A tyrosine on a helix of the target, a DUF302 domain-containing protein from an Actinomycetota bacterium, offers a broad ring for packing and a hydroxyl for hydrogen bonding. Small aliphatic residues surround it, and loops lie nearby. The binder was a helical miniprotein of 90 residues.

Target sequence: MSKLFPAITAAKSFGVAIPMAQAHDQVLAALHAGGYHHVDDQSAEIKAEHGNTALFVYGTVSGDIAIALAASPSAEYPVSLDVQFHEIEGGTQVVANASYMRPITYMGAPRFGPQARKWHEACDRAITVVVDSCGVPV

Starting binder: SKEEAEKKAIKKLKKIAKKAVKEVKKAIKKGKSEKEVHKVVIKELQKLNDASYKVKDKVVADLISIKVVMEIAALVKKYKKKLKAEAAAQ

Predicted complex (target, then binder):
């Protein structure tokens, strides 16, 4: 059993009235346009990352950069994104999960305060990219 | 080949890692302020981050990156102690 505290996460599941391959390709294009990296692209699943992991780890280990990270744009906070696609009647179900969890990353995400808020914002932004890329809904 | 591209990405990450340490050491040797050394660290870690994302093996990329982060943190900590001692001696 991992001793890691729960990571800050965001999740959304929604249906779109387009074929799975089209939803997949639209999400993939939006992630590339949004500067996502380590993109692992499978037919029914896309995994990607955003943000500056090295800078975040430095701030955690040194303590000296923690103030700068608290003031930095949430766009630099590292996020891991997992998007799954399932065929359903009339279209595609899209399941997006965003979090910060890497095997070597310093343990424990902040639960409160400006760093936690910025990390929540980064996760929410990742989810919004997925939702917006699918065209809208319903 | 994919294997050759990955080896090239790892080699480039290692080069950028070595350069990051050198740039921090250079700033310290030139007697730059704590604030200016901090700016060098941020710049170099952004470059390191960009290079690490081109390595598909995340475990390898993270291990190389963490080693550099730890080394730079130690260099900066030592320099801060030196600057504090110099200020106290005046």
């Amino acid at each position: 059993m991992s001793k890691l505290f729960p990571a800050i996460t965001a999740a959304k599941s929604f249906g779109v009235a387009i074929p799975m391959a089209q939803a997949h390709d639209q999400v993939l294009a939006a992630l590339h346009a949004g500067g996502y990296h380590h993109v692992d692209d499978q037919s029914a699943e896309i995994k990607a990352e955003h943000g500056n992991t090295a800078l975040f780890v430095y701030g955690t280990v040194s303590g000296d950069i923690a103030i700068a990270l608290a003031a930095s744009p949430s766009a630099e906070y590292p996020v891991s994104l997992d998007v799954q696609f399932h065929e359903i009647e009339g279209g595609t179900q899209v399941v997006a999960n965003a979090s910060y969890m890497r095997p070597i990353t310093y343990m424990g995400a902040p639960r409160f305060g400006p760093q936690a808020r910025k990390w929540h914002e980064a996760c929410d932004r990742a989810i919004t990219v997925v939702v917006d890329s699918c065209g809208v809904p319903v | 080949s994919k294997e050759e591209a990955e080896k090239k990405a790892i080699k480039k990450l290692k080069k950028i890692a070595k350069k990051a340490v050198k740039e921090v050491k250079k700033a310290i040797k030139k007697g730059k302020s704590e604030k200016e050394v901090h700016k060098v660290v941020i710049k170099e870690l952004q470059k390191l981050n960009d290079a690490s994302y081109k390595v598909k093996d995340k475990v390898v990329a993270d291990l190389i990156s963490i080693k550099v982060v730890m080394e730079i943190a130690a260099l900066v900590k030592k320099y801060k102690k030196k600057l504090k001692a110099e200020a106290a001696a005046q």

All structures were modelled, and every verdict on binding is a prediction drawn from those models, not a measurement. Initially, the binder's second and third helices met the target's Tyr58, and binder Lys80 formed a salt bridge with target Asp64. Each round was compared with the parent, the best design up to that point.

Round 1 tested N49T/V69L. Binder Asn49 had touched target Asn52 and hydrogen-bonded to the Thr53 backbone, while binder Val69 lay against the target's Ala54, Val57 and Tyr58. The variant ranked worse and could not be placed reliably. The extra bulk at 69 may have fitted this pose poorly, but the two substitutions were not separated.

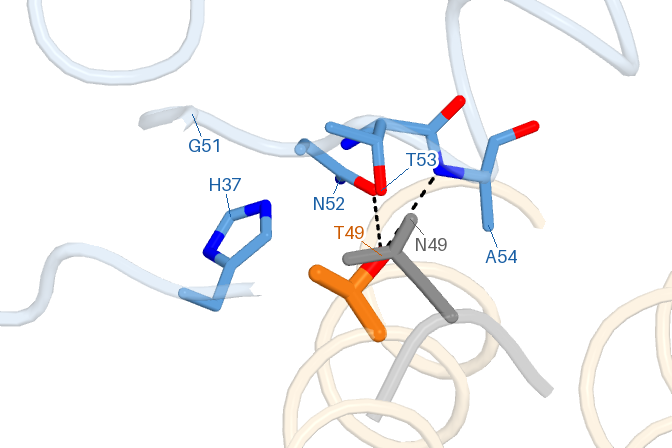
N49T near target Asn52, Thr53 and Ala54, with the old side chain gray, the new one orange and target residues blue. Throughout, dashed lines are the polar contacts of just the one model drawn; some don't hold up in repeat predictions, and the text doesn't count them.

Round 2 introduced Y53F/D62W. Binder Tyr53 had contacted the target's His37 and His38 and hydrogen-bonded to His38, Gly51 and Thr53. Binder Asp62 had paired with target Arg102 and touched Ile104. Predicted affinity was essentially unchanged, and the parent stayed. The phenylalanine met target His38 and Glu49 without hydrogen bonds, and the tryptophan covered target Thr53, Val57, Pro103 and Ile104. New packing may have offset the lost polar contacts.

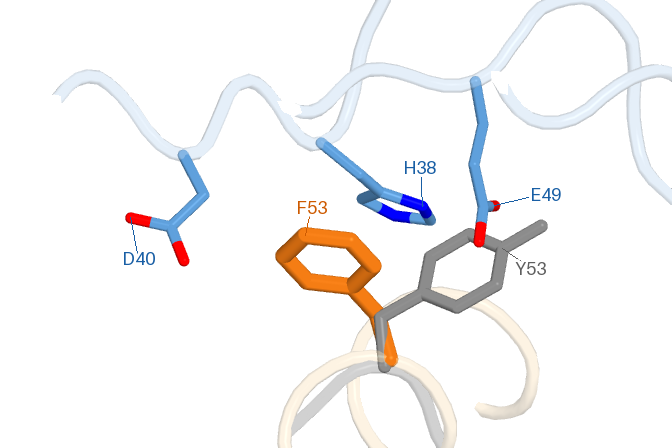
Y53F beside target His38, Asp40 and Glu49, with the old binder laid onto the new pose.

In round 3, K54L/D62N/V76Q replaced the binder's salt-bridging Asp62 along with Lys54 and Val76, which grazed target His38 and Tyr58, respectively. The calculation strongly disfavored the set and gave no dependable pose. Asparagine would give up the charge pairing with target Arg102 without adding nonpolar surface, one possible cost among several.

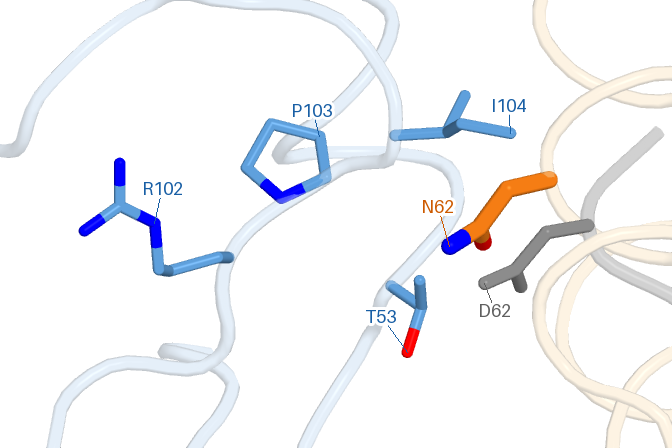
D62N near target Thr53, Arg102, Pro103 and Ile104.

Round 4 combined N49T/D62W, altering the binder's contacts with target Asn52 and Thr53 at one site and with Arg102 and Ile104 at the other. Predicted affinity increased, and this became the parent. Binder Thr49 hydrogen-bonded to target Asn52 and to the backbone of Thr53 and Ala54, while binder Trp62 rested on target Val57. Binder Gln46 and Ile72 also reached target Asn52 and Tyr58, respectively. Threonine's short hydroxyl-bearing side chain seemed suited to the start of the target helix, although the gain belonged to the pair.

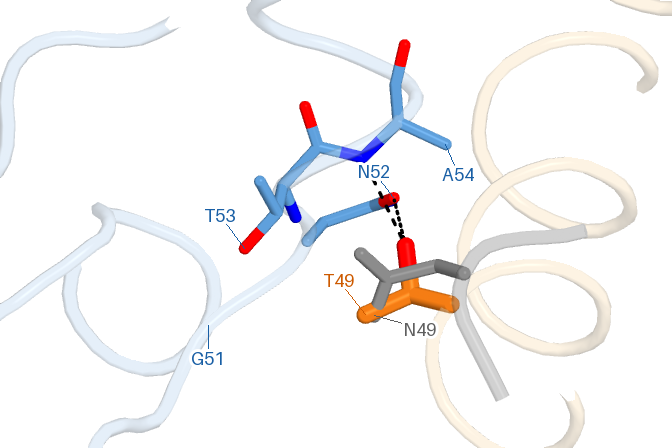
N49T beside target Gly51, Asn52, Thr53 and Ala54.

Round 5 tried K8A/V69L. Binder Lys8, in the first helix, had no stable target contact, and Val69 sat on the target's Val57 and Tyr58. The predicted effect was strongly negative. The leucine kept those partners and added target Ala54, so the contacts did not explain the decline. Strain around the larger side chain in this pose was possible, as was an indirect effect of losing the lysine.

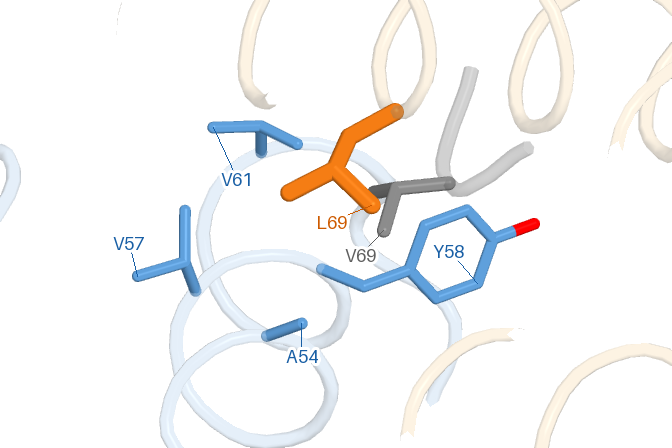
V69L among target Ala54, Val57, Tyr58 and Val61.

A5E/I42V/T49S followed in round 6. Binder Ala5 lay away from the interface, Ile42 touched target Leu55 and made a backbone hydrogen bond to Asn52, and binder Thr49 held the start of the target helix. This design ranked far worse, with an uncertain placement. Serine keeps the hydroxyl but lacks threonine's methyl group, which may have helped to orient it.

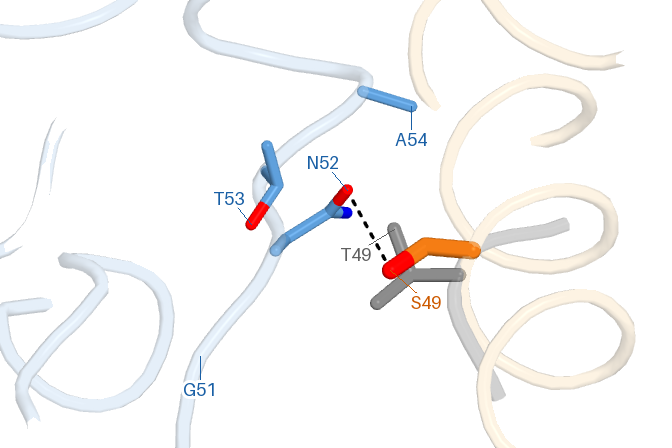
T49S near target Gly51, Asn52, Thr53 and Ala54.

Round 7 made I42V/M70F, shortening the binder residue on target Leu55 and replacing the methionine on target Val61. The calculation favored the pair, and both were carried forward. The contact partners did not change, leaving the gain unexplained. A rigid phenyl ring may cover a valine better than flexible methionine does, but that substitution was not tested alone.

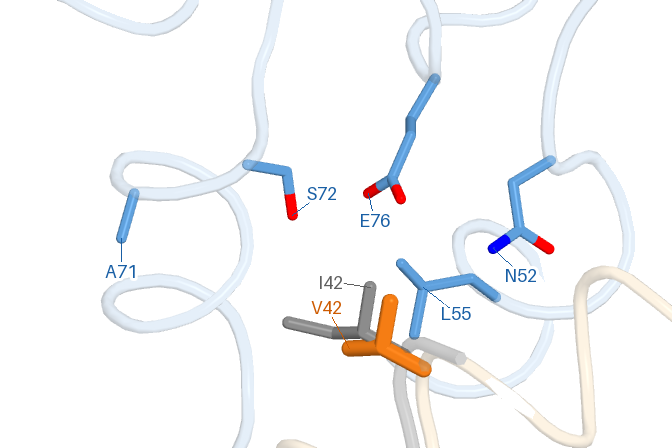
I42V with target Asn52, Leu55, Ala71, Ser72 and Glu76.

Round 8 examined Y53I/K58E/A73V. In this parent, binder Tyr53 touched target His37 and hydrogen-bonded to Glu49, binder Lys58 had no persistent partner, and binder Ala73 met target Tyr58 and Ser62. Predicted affinity fell sharply, and no trustworthy complex emerged. Isoleucine could not supply the tyrosine's hydroxyl, and valine may have crowded the space that alanine had occupied.

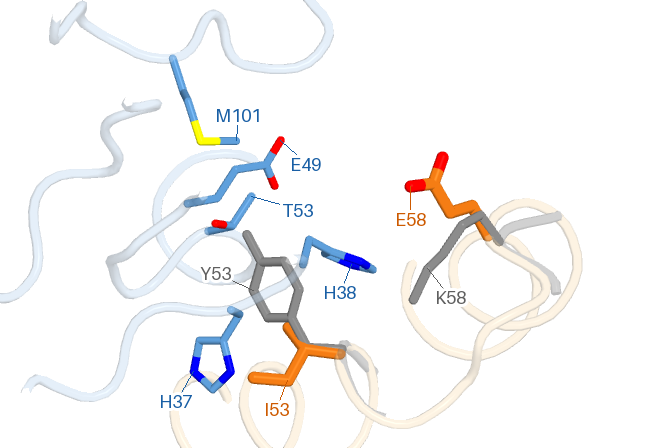
Y53I and K58E laid onto the parent's pose, near target His37, His38 and Glu49.

Round 9 brought together K58L/I66T/V69L, all in the binder's third helix. Lys58 had no steady partner, Ile66 brushed target Val57, and Val69 lay on target Val57 and Tyr58. The variant ranked better and became the parent.

The binder had shifted. Its Leu58 reached target Phe5, its Thr66 lightly touched target Thr105, and its Leu69 settled on target Val61 and Thr105. Binder His38 now packed against and hydrogen-bonded to target Tyr58. In exchange, binder Val42 and Leu45 left target Leu55, and binder Glu34 approached the like-charged target Asp64. Leucine at 69 had appeared in two disfavored variants, so its value probably depended on the accompanying substitutions and the new pose.

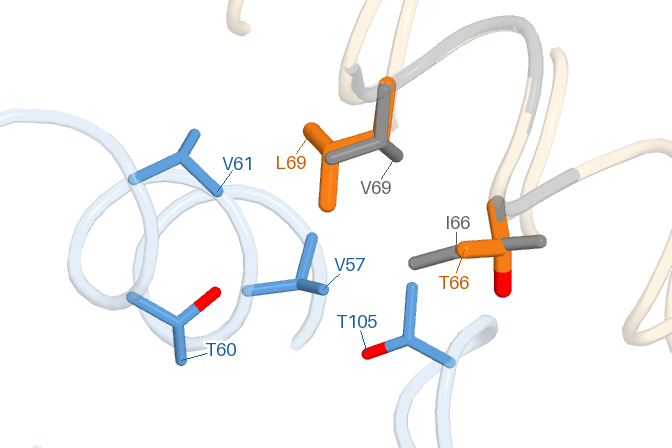
V69L and I66T near target Val57, Thr60, Val61 and Thr105, with the old binder laid onto the new pose.

Round 10 applied S65T/L69I to the binder's Ser65, then on target Ile104, and Leu69, on target Val61 and Thr105. The predicted effect was large and negative. The pose moved again: binder Ile69 lay on target Ala54, Val57 and Tyr58, as the original valine had, and binder Thr65 only skimmed Ala54. Binder His38 lost its hold on target Tyr58. Both new side chains branch close to the backbone, a shape that may not have fitted the parent's arrangement.

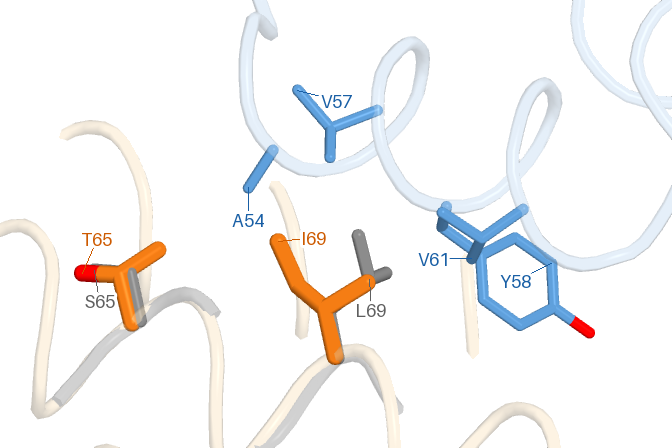
L69I and S65T near target Ala54, Val57, Tyr58 and Val61, with the old binder laid onto the new pose.

Round 11 tested Y53K/L69D/V76I. Binder Tyr53 now lay along target Arg102 and hydrogen-bonded to its backbone, binder Leu69 covered target Val61 and Thr105, and binder Val76 scarcely reached target Tyr58. The variant ranked much worse, and its pose was unresolved. Burying aspartate against valine would be costly, and lysine would bring positive charge toward the arginine.

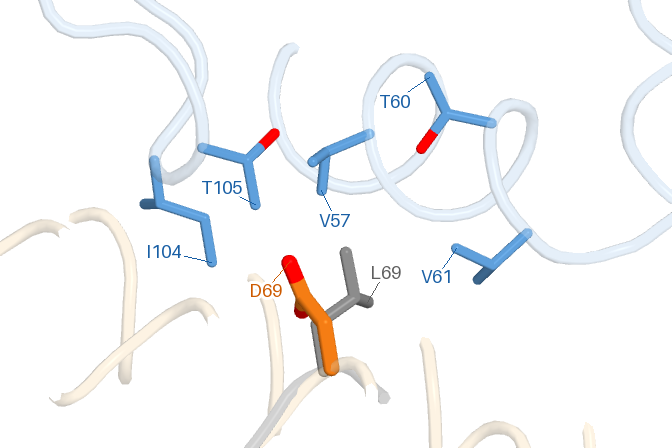
L69D laid onto the parent's pose, near target Val57, Val61, Ile104 and Thr105.

In round 12, W62Y/A73L changed binder Trp62, which touched target Thr105 and Met107 and hydrogen-bonded to the Thr105 backbone, and binder Ala73, which faced target Val61. Predicted affinity decreased. The tyrosine preserved the packing but not the hydrogen bond, and the leucine touched target Tyr58 as well as Val61. Binder His38 lost contact with target Asp64. The missing indole NH, or a leucine wedging the helices apart, could account for the result.

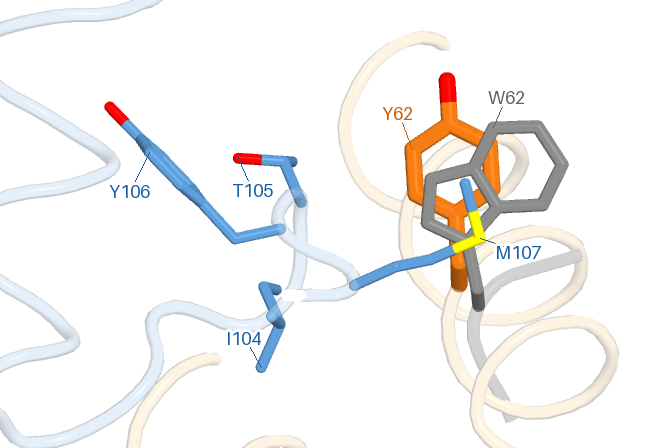
W62Y beside target Ile104, Thr105, Tyr106 and Met107.

Round 13 introduced S52D/T66Q at two marginal contacts, binder Ser52 near target Arg102 and Ile104, and binder Thr66 near target Thr105. The pair was heavily disfavored by the calculation, which found no convincing pose. Although aspartate might have paired with the arginine, these larger polar groups may have been hard to accommodate beside the loop.

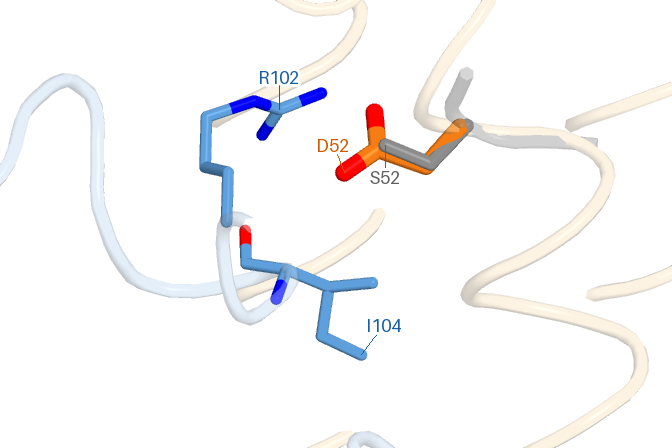
S52D laid onto the parent's pose, near target Arg102 and Ile104.

Round 14 made L58A/V59L/S65P. Binder Leu58 had rested on target Phe5, Val59 had grazed target Met107, and Ser65 had touched target Ile104. Predicted affinity dropped steeply, with no reliable placement. Proline probably disturbed the third helix, since it cannot donate a backbone hydrogen bond, and alanine would offer Phe5 little surface.

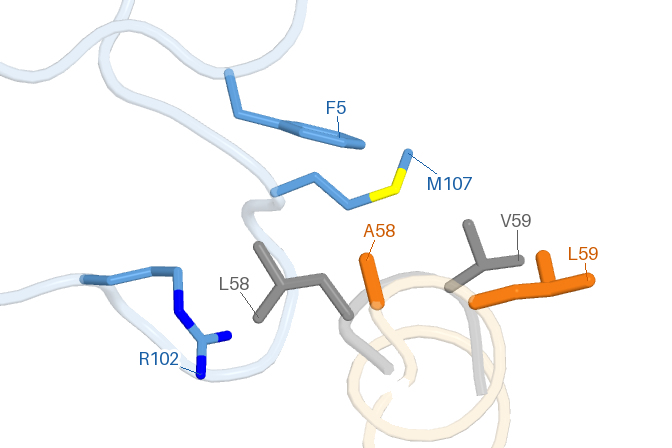
L58A and V59L laid onto the parent's pose, near target Phe5, Arg102 and Met107.

L48N/L58Y/A73L, in round 15, altered the binder residues lying on the target's Ile104, Phe5 and Val61, respectively. The design ranked far below the parent, and the model could not settle on a complex. Asparagine would put a polar amide against isoleucine, while the other two substitutions added bulk that may not have fitted.

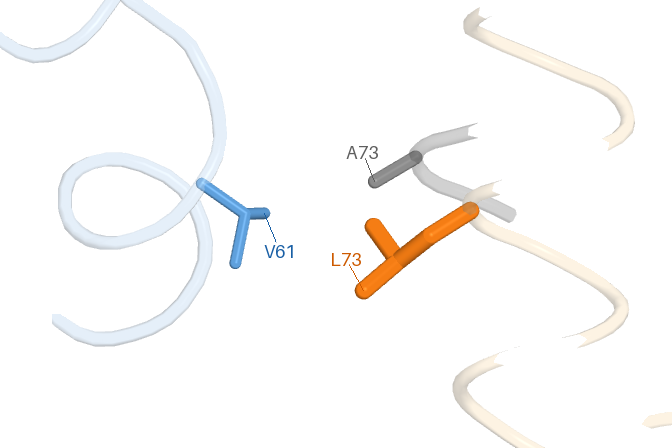
A73L laid onto the parent's pose, beside target Val61.

Round 16 tried T49M/L58Y/A73I. Binder Thr49 sat between target Thr53 and Ile104, with Leu58 and Ala73 still on the target's Phe5 and Val61. The predicted effect was markedly negative and the pose doubtful. All three side chains grew, suggesting crowding. Every enlargement of Ala73 had now accompanied a decline, though always alongside other substitutions.

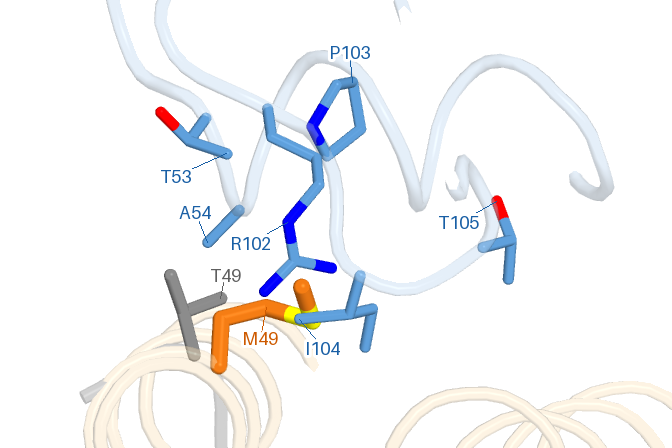
T49M laid onto the parent's pose, near target Thr53, Ala54 and Ile104.

Round 17 examined E34K/L48F/V76R. Binder Glu34 lay near target Asp64, Leu48 touched target Ile104, and Val76 was at the edge of target Tyr58. The calculation strongly disfavored the combination and left its placement uncertain. Lysine should have relieved the charge repulsion, but any benefit may have been outweighed by the bulk of phenylalanine or arginine.

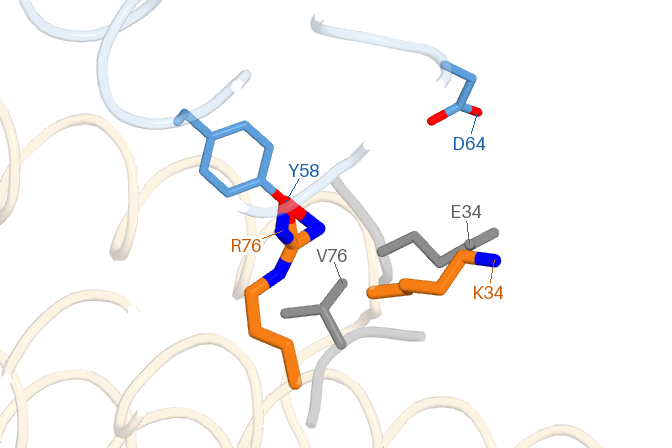
V76R and E34K near target Tyr58 and Asp64.

Round 18 tested S52F/Y53H, where binder Ser52 brushed target Arg102 and Ile104 and binder Tyr53 both packed against Arg102 and bonded to its backbone. Predicted affinity decreased greatly, and no credible pose was obtained. Phenylalanine may have collided with the loop, and histidine may have been too short to replace the tyrosine's hydrogen bond.

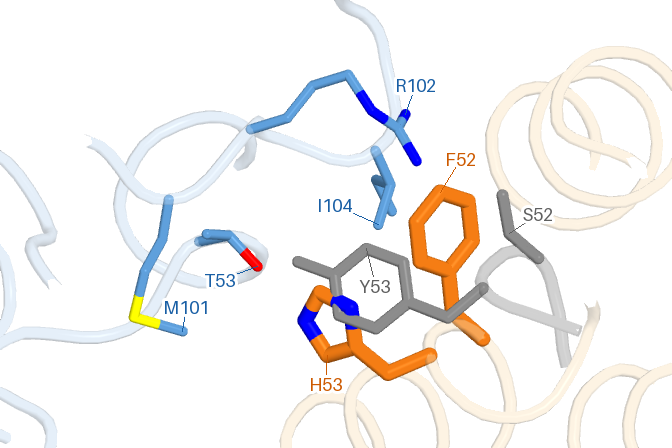
Y53H and S52F near target Thr53, Met101, Arg102 and Ile104.

The best design was therefore that of round 9, carrying I42V/N49T/K58L/D62W/I66T/V69L/M70F. It ranked far better than the starting binder, and its interface was predicted with confidence.

Final binder: SKEEAEKKAIKKLKKIAKKAVKEVKKAIKKGKSEKEVHKVVVKELQKLTDASYKVKDLVVAWLISTKVLFEIAALVKKYKKKLKAEAAAQ

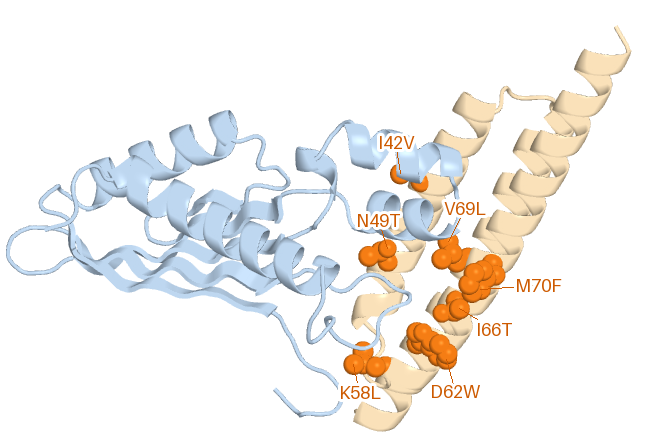
The final complex, with the target pale blue, the binder pale orange and side chains that differ from the start shown as orange spheres.

For this target, the predictions favor nonpolar coverage of the helix bearing Tyr58 and Val61. Binder Val41, Val42 and Leu45 surround the tyrosine, while Leu69, Phe70 and a small Ala73 cover the valine. Polar groups complete this face, with binder His38 hydrogen-bonding to target Tyr58 and Asp64, and binder Lys80 pairing with Asp64.

Along the target loop from Arg102 to Met107, the favored design uses aromatic side chains that also donate hydrogen bonds: binder Tyr53 to the Arg102 backbone and Trp62 to the Thr105 backbone. Binder Leu48, Thr49 and Ser65 fit around target Ile104, and binder Leu58 reaches target Phe5.

The predictions argue against larger residues at binder positions 52 and 73, proline within the third helix, charge at 69, and the loss of hydrogen-bonding aromatics at 53 and 62 in the final pose. Because substitutions were always tested in groups, these preferences remain inferences, and position 69 showed that the same side chain can fare differently when its neighbors and the pose change.